Substitutions in a nanobody designed against a toxin-antitoxin translational repressor

The target is the cytotoxic translational repressor of a toxin-antitoxin stability system from Alphaproteobacteria.

Target sequence: MHTVIETPAYLASAKDENVTEEERNEIVSFLASNPDAGDIMAGTGGARKLRFGGRGKGKSGGYRIITFYADEDIPVFLLDIYRKDTQANLSKAERNELRKILTALPQAWRESVSKQVKKLRSRK

Starting nanobody (VHH), numbered sequentially along the chain: QVQLVESGGGLVQPRGSLRLSCAASGFVSLIRFVSWYRQAPGKEREMVSTINLIKGTINYSDSVKGRFTISRDNAKNTVYLHMNSLKPEDTAVYYCNAAVYPLSPWGQGTQVTVSS

Co-folded model of the target and the binder:
Amino acid sequence: MHTVIETPAYLASAKDENVTEEERNEIVSFLASNPDAGDIMAGTGGARKLRFGGRGKGKSGGYRIITFYADEDIPVFLLDIYRKDTQANLSKAERNELRKILTALPQAWRESVSKQVKKLRSRK
Amino acid sequence: QVQLVESGGGLVQPRGSLRLSCAASGFVSLIRFVSWYRQAPGKEREMVSTINLIKGTINYSDSVKGRFTISRDNAKNTVYLHMNSLKPEDTAVYYCNAAVYPLSPWGQGTQVTVSS
């Protein structure tokens, strides 16, 4: 079971796509148990595209979820969500920019956790 | 890295208008959404308007619908908030926020004051 972080960009996209709270909970639960689900997006530094068919009623079809999972001590980050066929793939230039960000993310996360531990200890 | 700079705030009379700007620089191609938030003294920061830069979808909070319009100028990497029919209740620091993978940078804010 892994920690899953719904990033601000993911939450904005989910609201825009009218993803229900129930569907959001299903997605989080699935990725907490399957953190490496989906296919690696070449050139992005480890982002994955997951096809998720959390269909309720209607003709929503499936979702595409962009995730990042670097290591067992790093949460799964949910980066984006959109409905099938509603968004173009990232360009090579966009993938390269994302790679620069995602390559740095694991260390930034570990440093953030370390700072919080030091703050708690320095208070006695 | 994405940096955001807000401008266009100021003092305005009730029923007046202002146009705020949010200029973006850095890895601007990764920006998915730009949002305006505002924070009045002693209150929590609240969403005002959001634009999806990929799909063009726009949303407004109920408190500003029909009075505020969000728009973009891609050539300048700038998002605007045109505020009409301003009320004293609109007095706040207005912040621009961008949703960028995985970060969500904020600008420093611009003060809007509507005289009572």

All structures and outcomes here are computed, and none has been measured in an assay.

The first candidate carries S29R/S104D. The binder's Ser29, in CDR1, only grazes target Glu94, while its Ser104, in CDR3, rests against target Pro8. The pair is expected to reduce affinity sharply. The model cannot place this candidate with confidence, so there are no contacts to explain the loss or assign it to either substitution. The starting design remains the parent sequence.

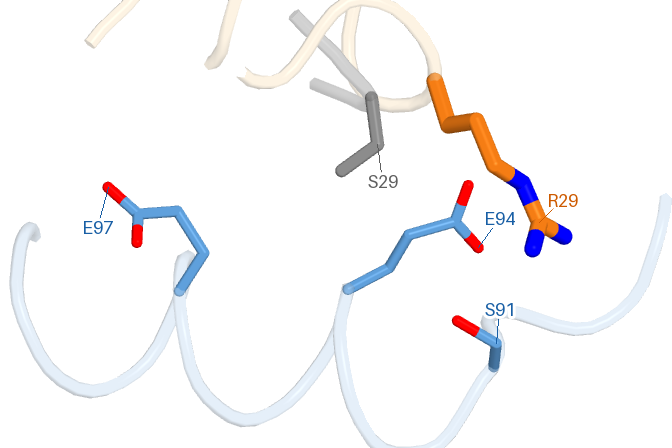
S29R near target Ser91, Glu94 and Glu97, with the old side chain in gray, the new one in orange and target residues in blue. These views use one predicted model apiece and draw its polar contacts as dashes; some don't hold up in repeat predictions, and the text doesn't count them.

F33L replaces a CDR1 ring that lies across Ala12, Ser13 and Asp16 of the target's N-terminal helix. This candidate is predicted to bind far more weakly, and no reliable pose emerges. Leucine is still hydrophobic, which suggests that the breadth and flatness of the ring matter on this surface.

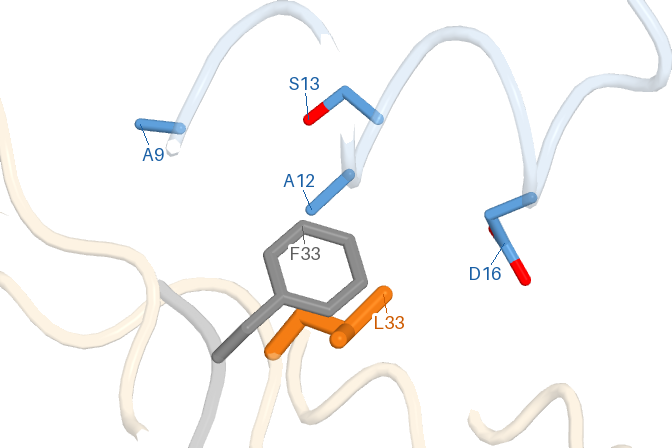
F33L beside target Ala9, Ala12, Ser13 and Asp16.

S29P/A99G alters the binder's Ser29, near target Glu94, and its CDR3 Ala99, which sits against target Ala9. It comes out far behind in the prediction, with an uncertain pose. Proline restricts the backbone, whereas glycine loosens it and gives up a methyl contact, so either could be responsible.

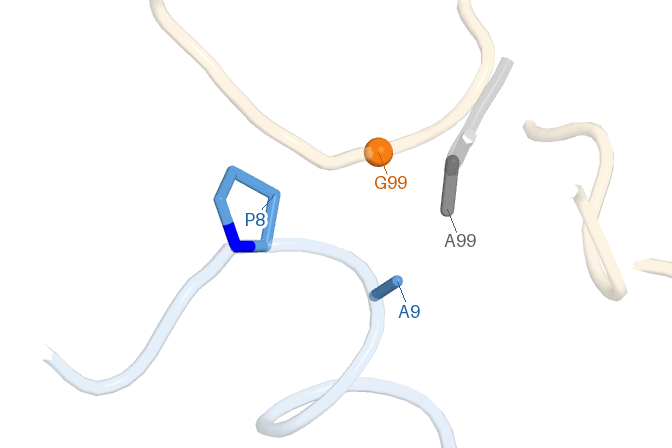
A99G, laid onto the parent's pose, near target Pro8 and Ala9.

Y101N changes a CDR3 tyrosine that packs against target Leu79, Asp80 and Leu98 and hydrogen bonds to Asp80. The substitution is computed to be strongly unfavorable, and the complex is no longer confidently modelled. A short, polar asparagine probably cannot fill the largely hydrophobic space between the target's strand and helix.

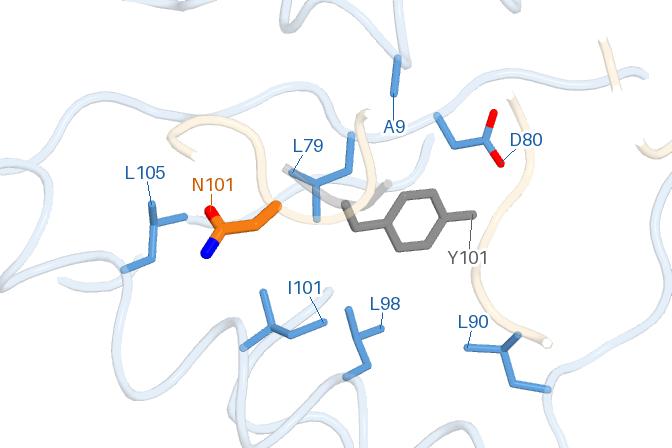
Y101N among target Leu79, Asp80, Leu90, Leu98, Ile101 and Leu105.

R32S/Y101K changes the same tyrosine along with CDR1 Arg32, which forms a salt bridge with target Asp80. Predicted binding is much weaker, again without a dependable pose. Serine cannot keep the salt bridge, and lysine would bring a charge toward the target's leucines; both are plausible costs.

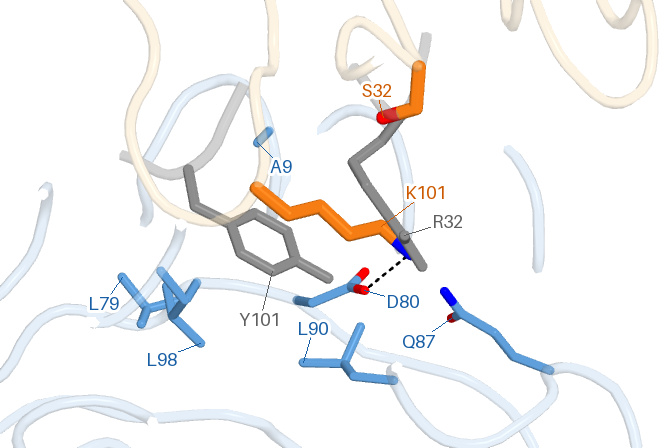
R32S/Y101K around target Ala9, Leu79, Asp80, Leu90 and Leu98.

F33V/A99Y replaces the binder's Phe33, on target Ala12, Ser13 and Asp16, and its Ala99, on target Ala9. A large reduction in affinity is expected, and the model settles on no clear arrangement. Since F33L alone is so costly, losing the ring may be explanation enough, leaving the effect of Tyr99 unknown.

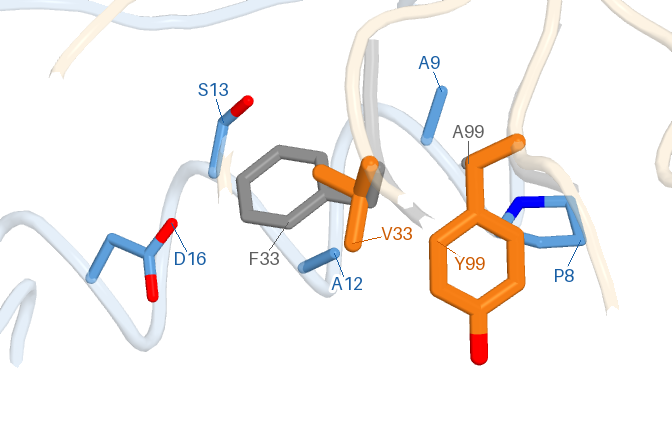
F33V/A99Y along target Pro8, Ala9, Ala12, Ser13 and Asp16.

In S29T/N52D, the binder's Ser29, at the edge of target Glu94, changes together with CDR2 Asn52, which hydrogen bonds to target Asp16. The prediction puts this candidate far behind and offers no trustworthy pose. Aspartate would set a negative charge against Asp16 in place of a hydrogen bond donor, a likely penalty, although S29T cannot be excluded. The parent sequence is still the starting design.

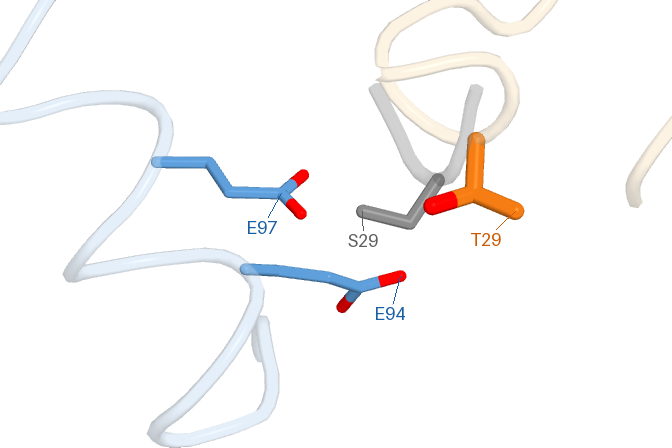
S29T, laid onto the parent's pose, near target Glu94 and Glu97.

I54V/K55R makes conservative substitutions in CDR2, where Ile54 touches target Gln87 and Lys55 forms salt bridges with target Asp16 and Glu17. It is predicted to bind much more tightly and becomes the parent sequence. Val54 and Arg55 keep the same partners, while the binder's Pro102 loses contact with target Ile101. These contacts do not explain so large a gain, and neither substitution can be credited alone.

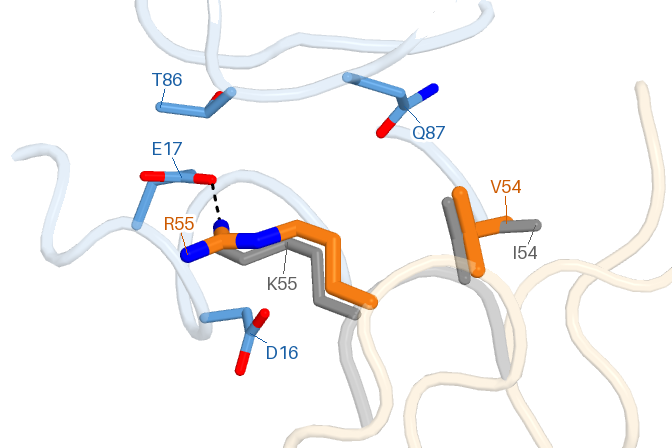
I54V/K55R beside target Asp16, Glu17, Thr86 and Gln87.

R55G/P102D replaces the binder's Arg55, paired with target Asp16 and Glu17, and its CDR3 Pro102, which rests on target Leu105. The combination is computed to be unfavorable. Gly55 makes no stable contact and Asp102 stays against Leu105. The pose shifts, taking binder Phe27 off target Ile101 and binder Val54 off target Gln87. The lost salt bridges and a carboxylate on a hydrophobic surface could each contribute.

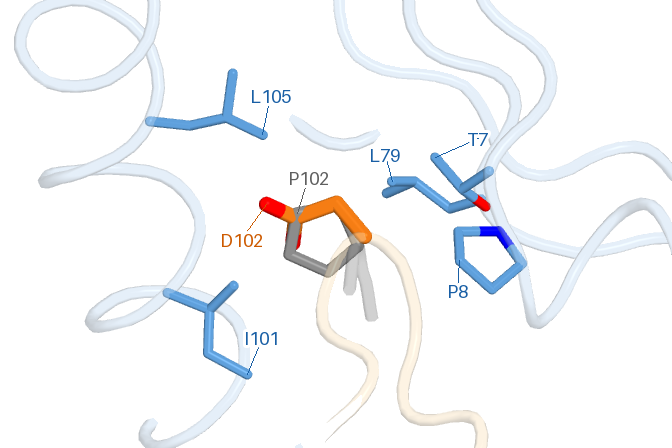
P102D near target Thr7, Pro8, Leu79, Ile101 and Leu105.

A99L/P102F enlarges CDR3 Ala99, on target Ala9, and Pro102, on target Leu105. The pair is expected to enhance affinity and is carried forward. Leu99 covers target Pro8 as well as Ala9, and Phe102 reaches target Thr7, Ile101 and Leu105. The binder's Tyr101 gains a backbone-to-backbone hydrogen bond with target Ala9 but loses its bond to Asp80, and binder Ser104 leaves Pro8. Burial of more nonpolar surface probably accounts for the gain, though the share of each substitution is unknown.

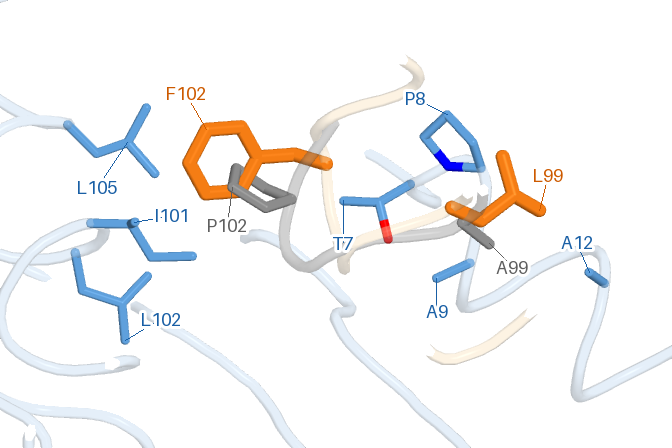
A99L/P102F among target Thr7, Pro8, Ala9, Ala12, Ile101 and Leu105.

L30I reshapes a CDR1 side chain lying against Glu94, Glu97 and Leu98 on a target helix. It comes out ahead in the prediction and joins the parent sequence. Ile30 keeps the glutamate contacts and trades Leu98 for target Ile101, while the binder's Ser29 gains a backbone hydrogen bond to Glu97. Branching closer to the backbone may seat the loop better along this helix.

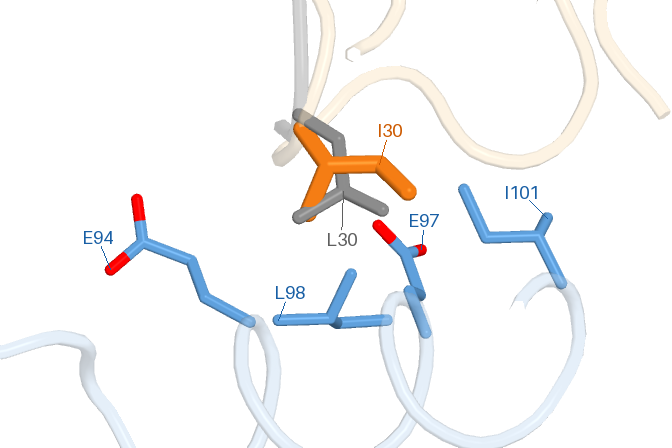
L30I against target Glu94, Glu97, Leu98 and Ile101.

F102K replaces the CDR3 ring that packs against target Thr7, Ile101 and Leu105. The candidate is predicted to bind far more weakly. Lys102 retains Thr7 and Leu105 but misses Ile101, and the binder's Arg32 loses a contact with target Ala9. As with aspartate earlier, a charged side chain seems poorly suited to this hydrophobic patch.

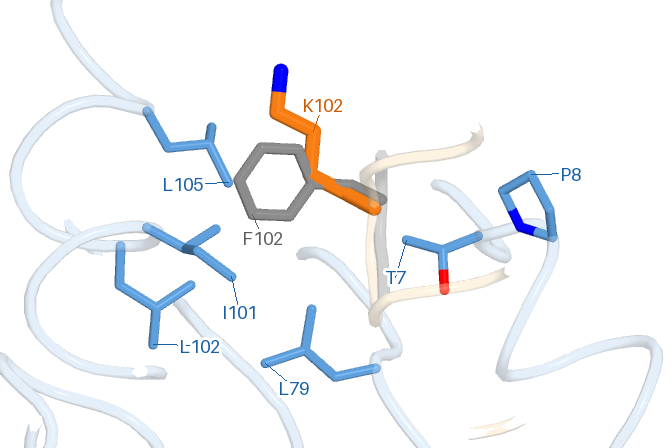
F102K near target Thr7, Pro8, Leu79, Ile101 and Leu105.

R32W/F33V changes neighbors in CDR1: Arg32 touches target Ala9 and pairs with Asp80, and Phe33 covers target Ala12, Ser13 and Asp16. It is computed to be strongly unfavorable. In a shifted pose, Trp32 lies against target Leu79, Leu98 and Ile101, Val33 only brushes Ala9, and binder Phe27 leaves its helix. The new hydrophobic contacts apparently cannot make up for the lost salt bridge and ring packing.

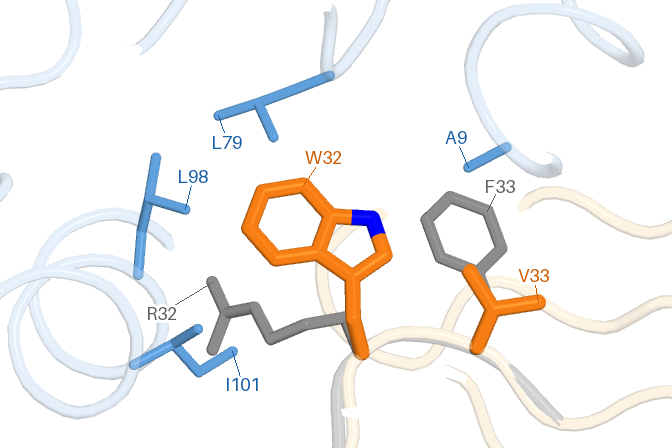
R32W/F33V, with the old binder laid onto the new pose, near target Ala9, Leu79, Leu98 and Ile101.

F27I/R55S replaces CDR1 Phe27, which spans target Glu97, Lys100 and Ile101, and CDR2 Arg55, whose salt bridge in this parent is with target Glu17. Affinity is expected to fall steeply. Ile27 touches only Glu97, Ser55 scarcely reaches target Asp16, and the binder's Ile30 loses target Ile101. The cost could lie in reduced packing, the missing charge pair or both.

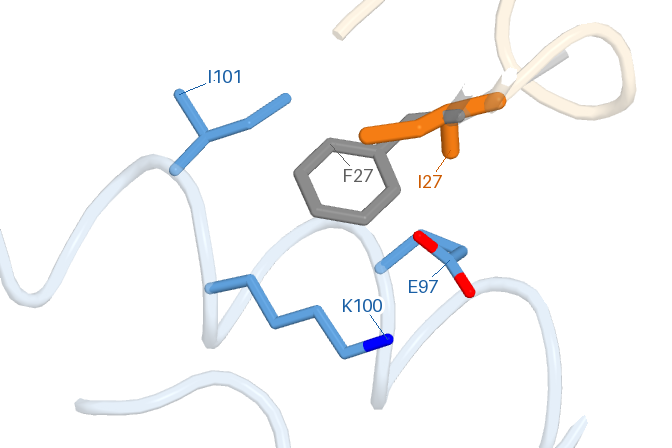
F27I beside target Glu97, Lys100 and Ile101.

F27I/N59Y combines the same Phe27 substitution with one at CDR2 Asn59, which lightly touches target Asp16. Predicted affinity is essentially unchanged, and the parent sequence is retained. Ile27 again contacts only Glu97 and Tyr59 finds no lasting partner, while binder Ile30 picks up target Leu98 and binder Tyr101 packs against target Asp80. Unless Tyr59 compensates indirectly, F27I is tolerated, which points to R55S as the main liability in the preceding candidate.

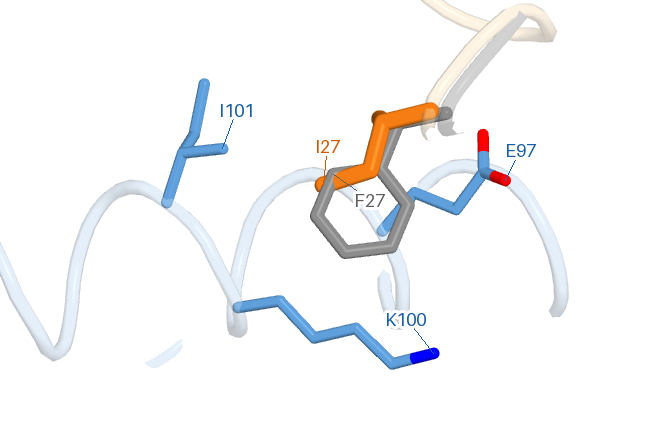
F27I, from the F27I/N59Y candidate, beside target Glu97, Lys100 and Ile101.

R55F puts an aromatic ring in place of the binder arginine paired with target Glu17. This candidate comes out behind in the prediction. Phe55 packs against target Tyr82, Thr86 and Gln87 instead. That packing appears to be worth less than the salt bridge, consistent with the candidates carrying glycine or serine here.

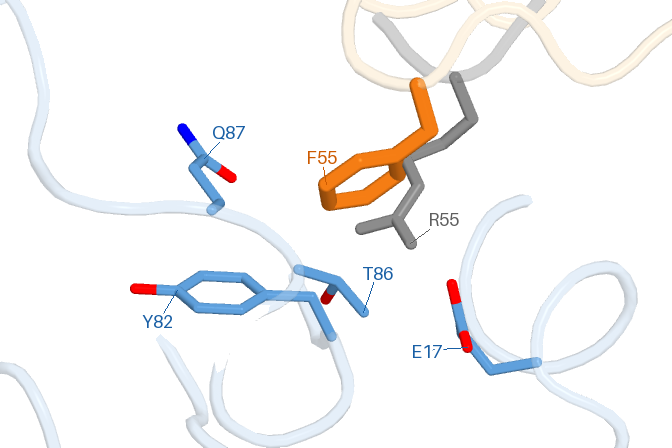
R55F among target Glu17, Tyr82, Thr86 and Gln87.

L99M/L103D alters CDR3 Leu99, on target Pro8 and Ala9, and Leu103, on target Ile101. Much weaker binding is predicted. Met99 moves to target Ala12, Asp103 has no persistent contact, and the binder's Tyr101 loses its backbone hydrogen bond with target Ala9. CDR1 gains contacts around target Ala93, Glu94 and Glu97, but these seem not to offset the looser fit of CDR3.

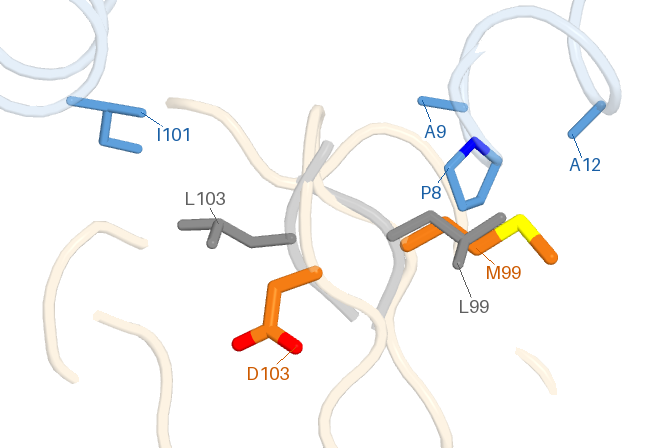
L99M/L103D near target Pro8, Ala9, Ala12 and Ile101.

S29D/L99V changes the binder's Ser29, now hydrogen bonded to target Glu97 through side chain and backbone, and its Leu99, on target Pro8 and Ala9. The pair is expected to reduce affinity greatly. Asp29 keeps the backbone bond and touches Ala93 and Glu94, but brings its negative charge close to Glu97. Val99 keeps the leucine's partners, while binder Leu103 loses target Ile101. Charge repulsion is a likely cause, though the smaller valine may add to it.

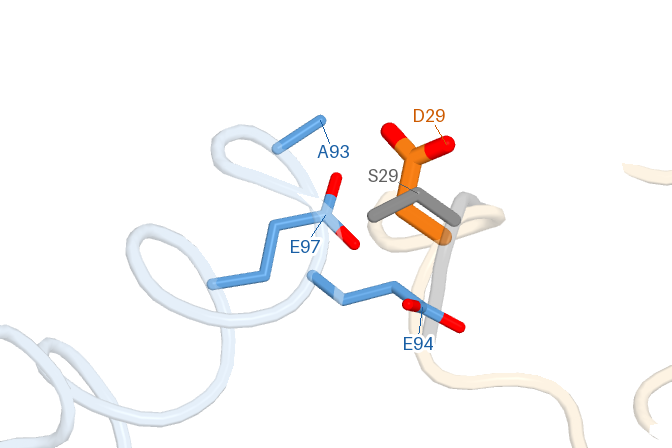
S29D beside target Ala93, Glu94 and Glu97.

R55K returns lysine to the CDR2 position that pairs with target Glu17. It comes out about level in the prediction, so the parent sequence keeps arginine. Lys55 packs against Glu17 and preserves the salt bridge, suggesting that either positive side chain serves. This hints that I54V contributed to the earlier CDR2 gain, although the surrounding sequence has since changed.

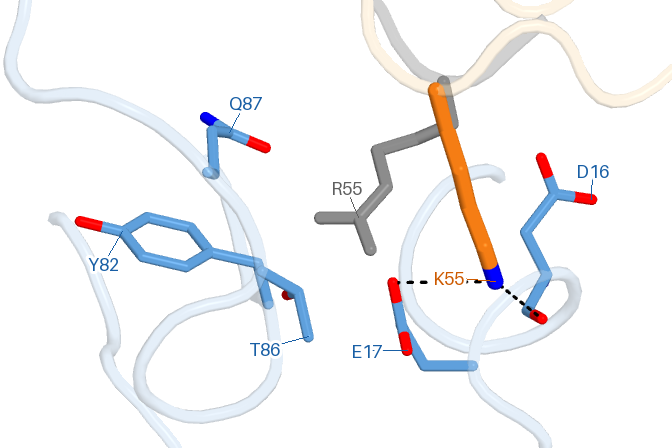
R55K near target Asp16, Glu17, Tyr82, Thr86 and Gln87.

The best design overall carries L30I/I54V/K55R/A99L/P102F. It has a confidently modelled interface and is predicted to bind far more tightly than the starting nanobody.

Final sequence: QVQLVESGGGLVQPRGSLRLSCAASGFVSIIRFVSWYRQAPGKEREMVSTINLVRGTINYSDSVKGRFTISRDNAKNTVYLHMNSLKPEDTAVYYCNALVYFLSPWGQGTQVTVSS

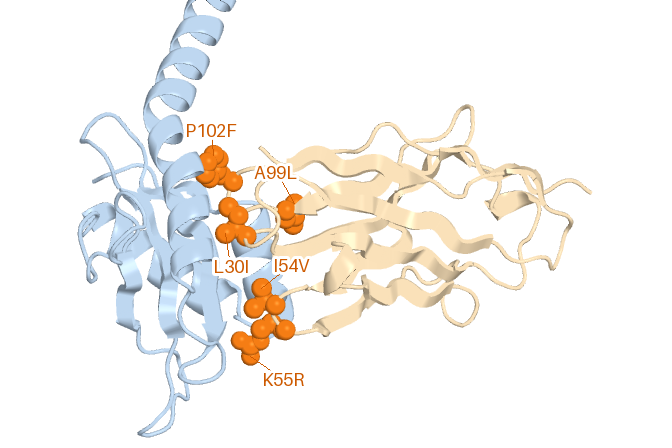
The whole final complex, with the target in pale blue, the binder in pale orange and side chains that differ from the start as orange spheres.

Against this target, the predictions favor a hydrophobic CDR3. The binder's Tyr101 packs against target Leu79 and Leu98, Leu99 covers target Pro8 and Ala9, Phe102 spans target Thr7, Ile101 and Leu105, and Leu103 adds to the contact with Ile101. In CDR1, they favor the ring of Phe33 on the target's N-terminal helix and isoleucine over leucine at position 30. Binder position 27 appears more forgiving.

Around this core, the predictions favor side chains that complement the target's acidic residues: lysine or arginine at binder position 55 for Glu17, Arg32 for Asp80, and the neutral hydrogen bond donors Asn52 for Asp16 and Ser29 for Glu97. Binder Val54 is retained against target Gln87. The support for positions 29, 32, 52, 54, 99 and 103 comes only from combined substitutions and is less certain. The changes to avoid, by these predictions, are loss of the ring at binder position 33 or 101, loss of the positive charge at 55, a charge at 102, and probably aspartate at 29, 52 or 103.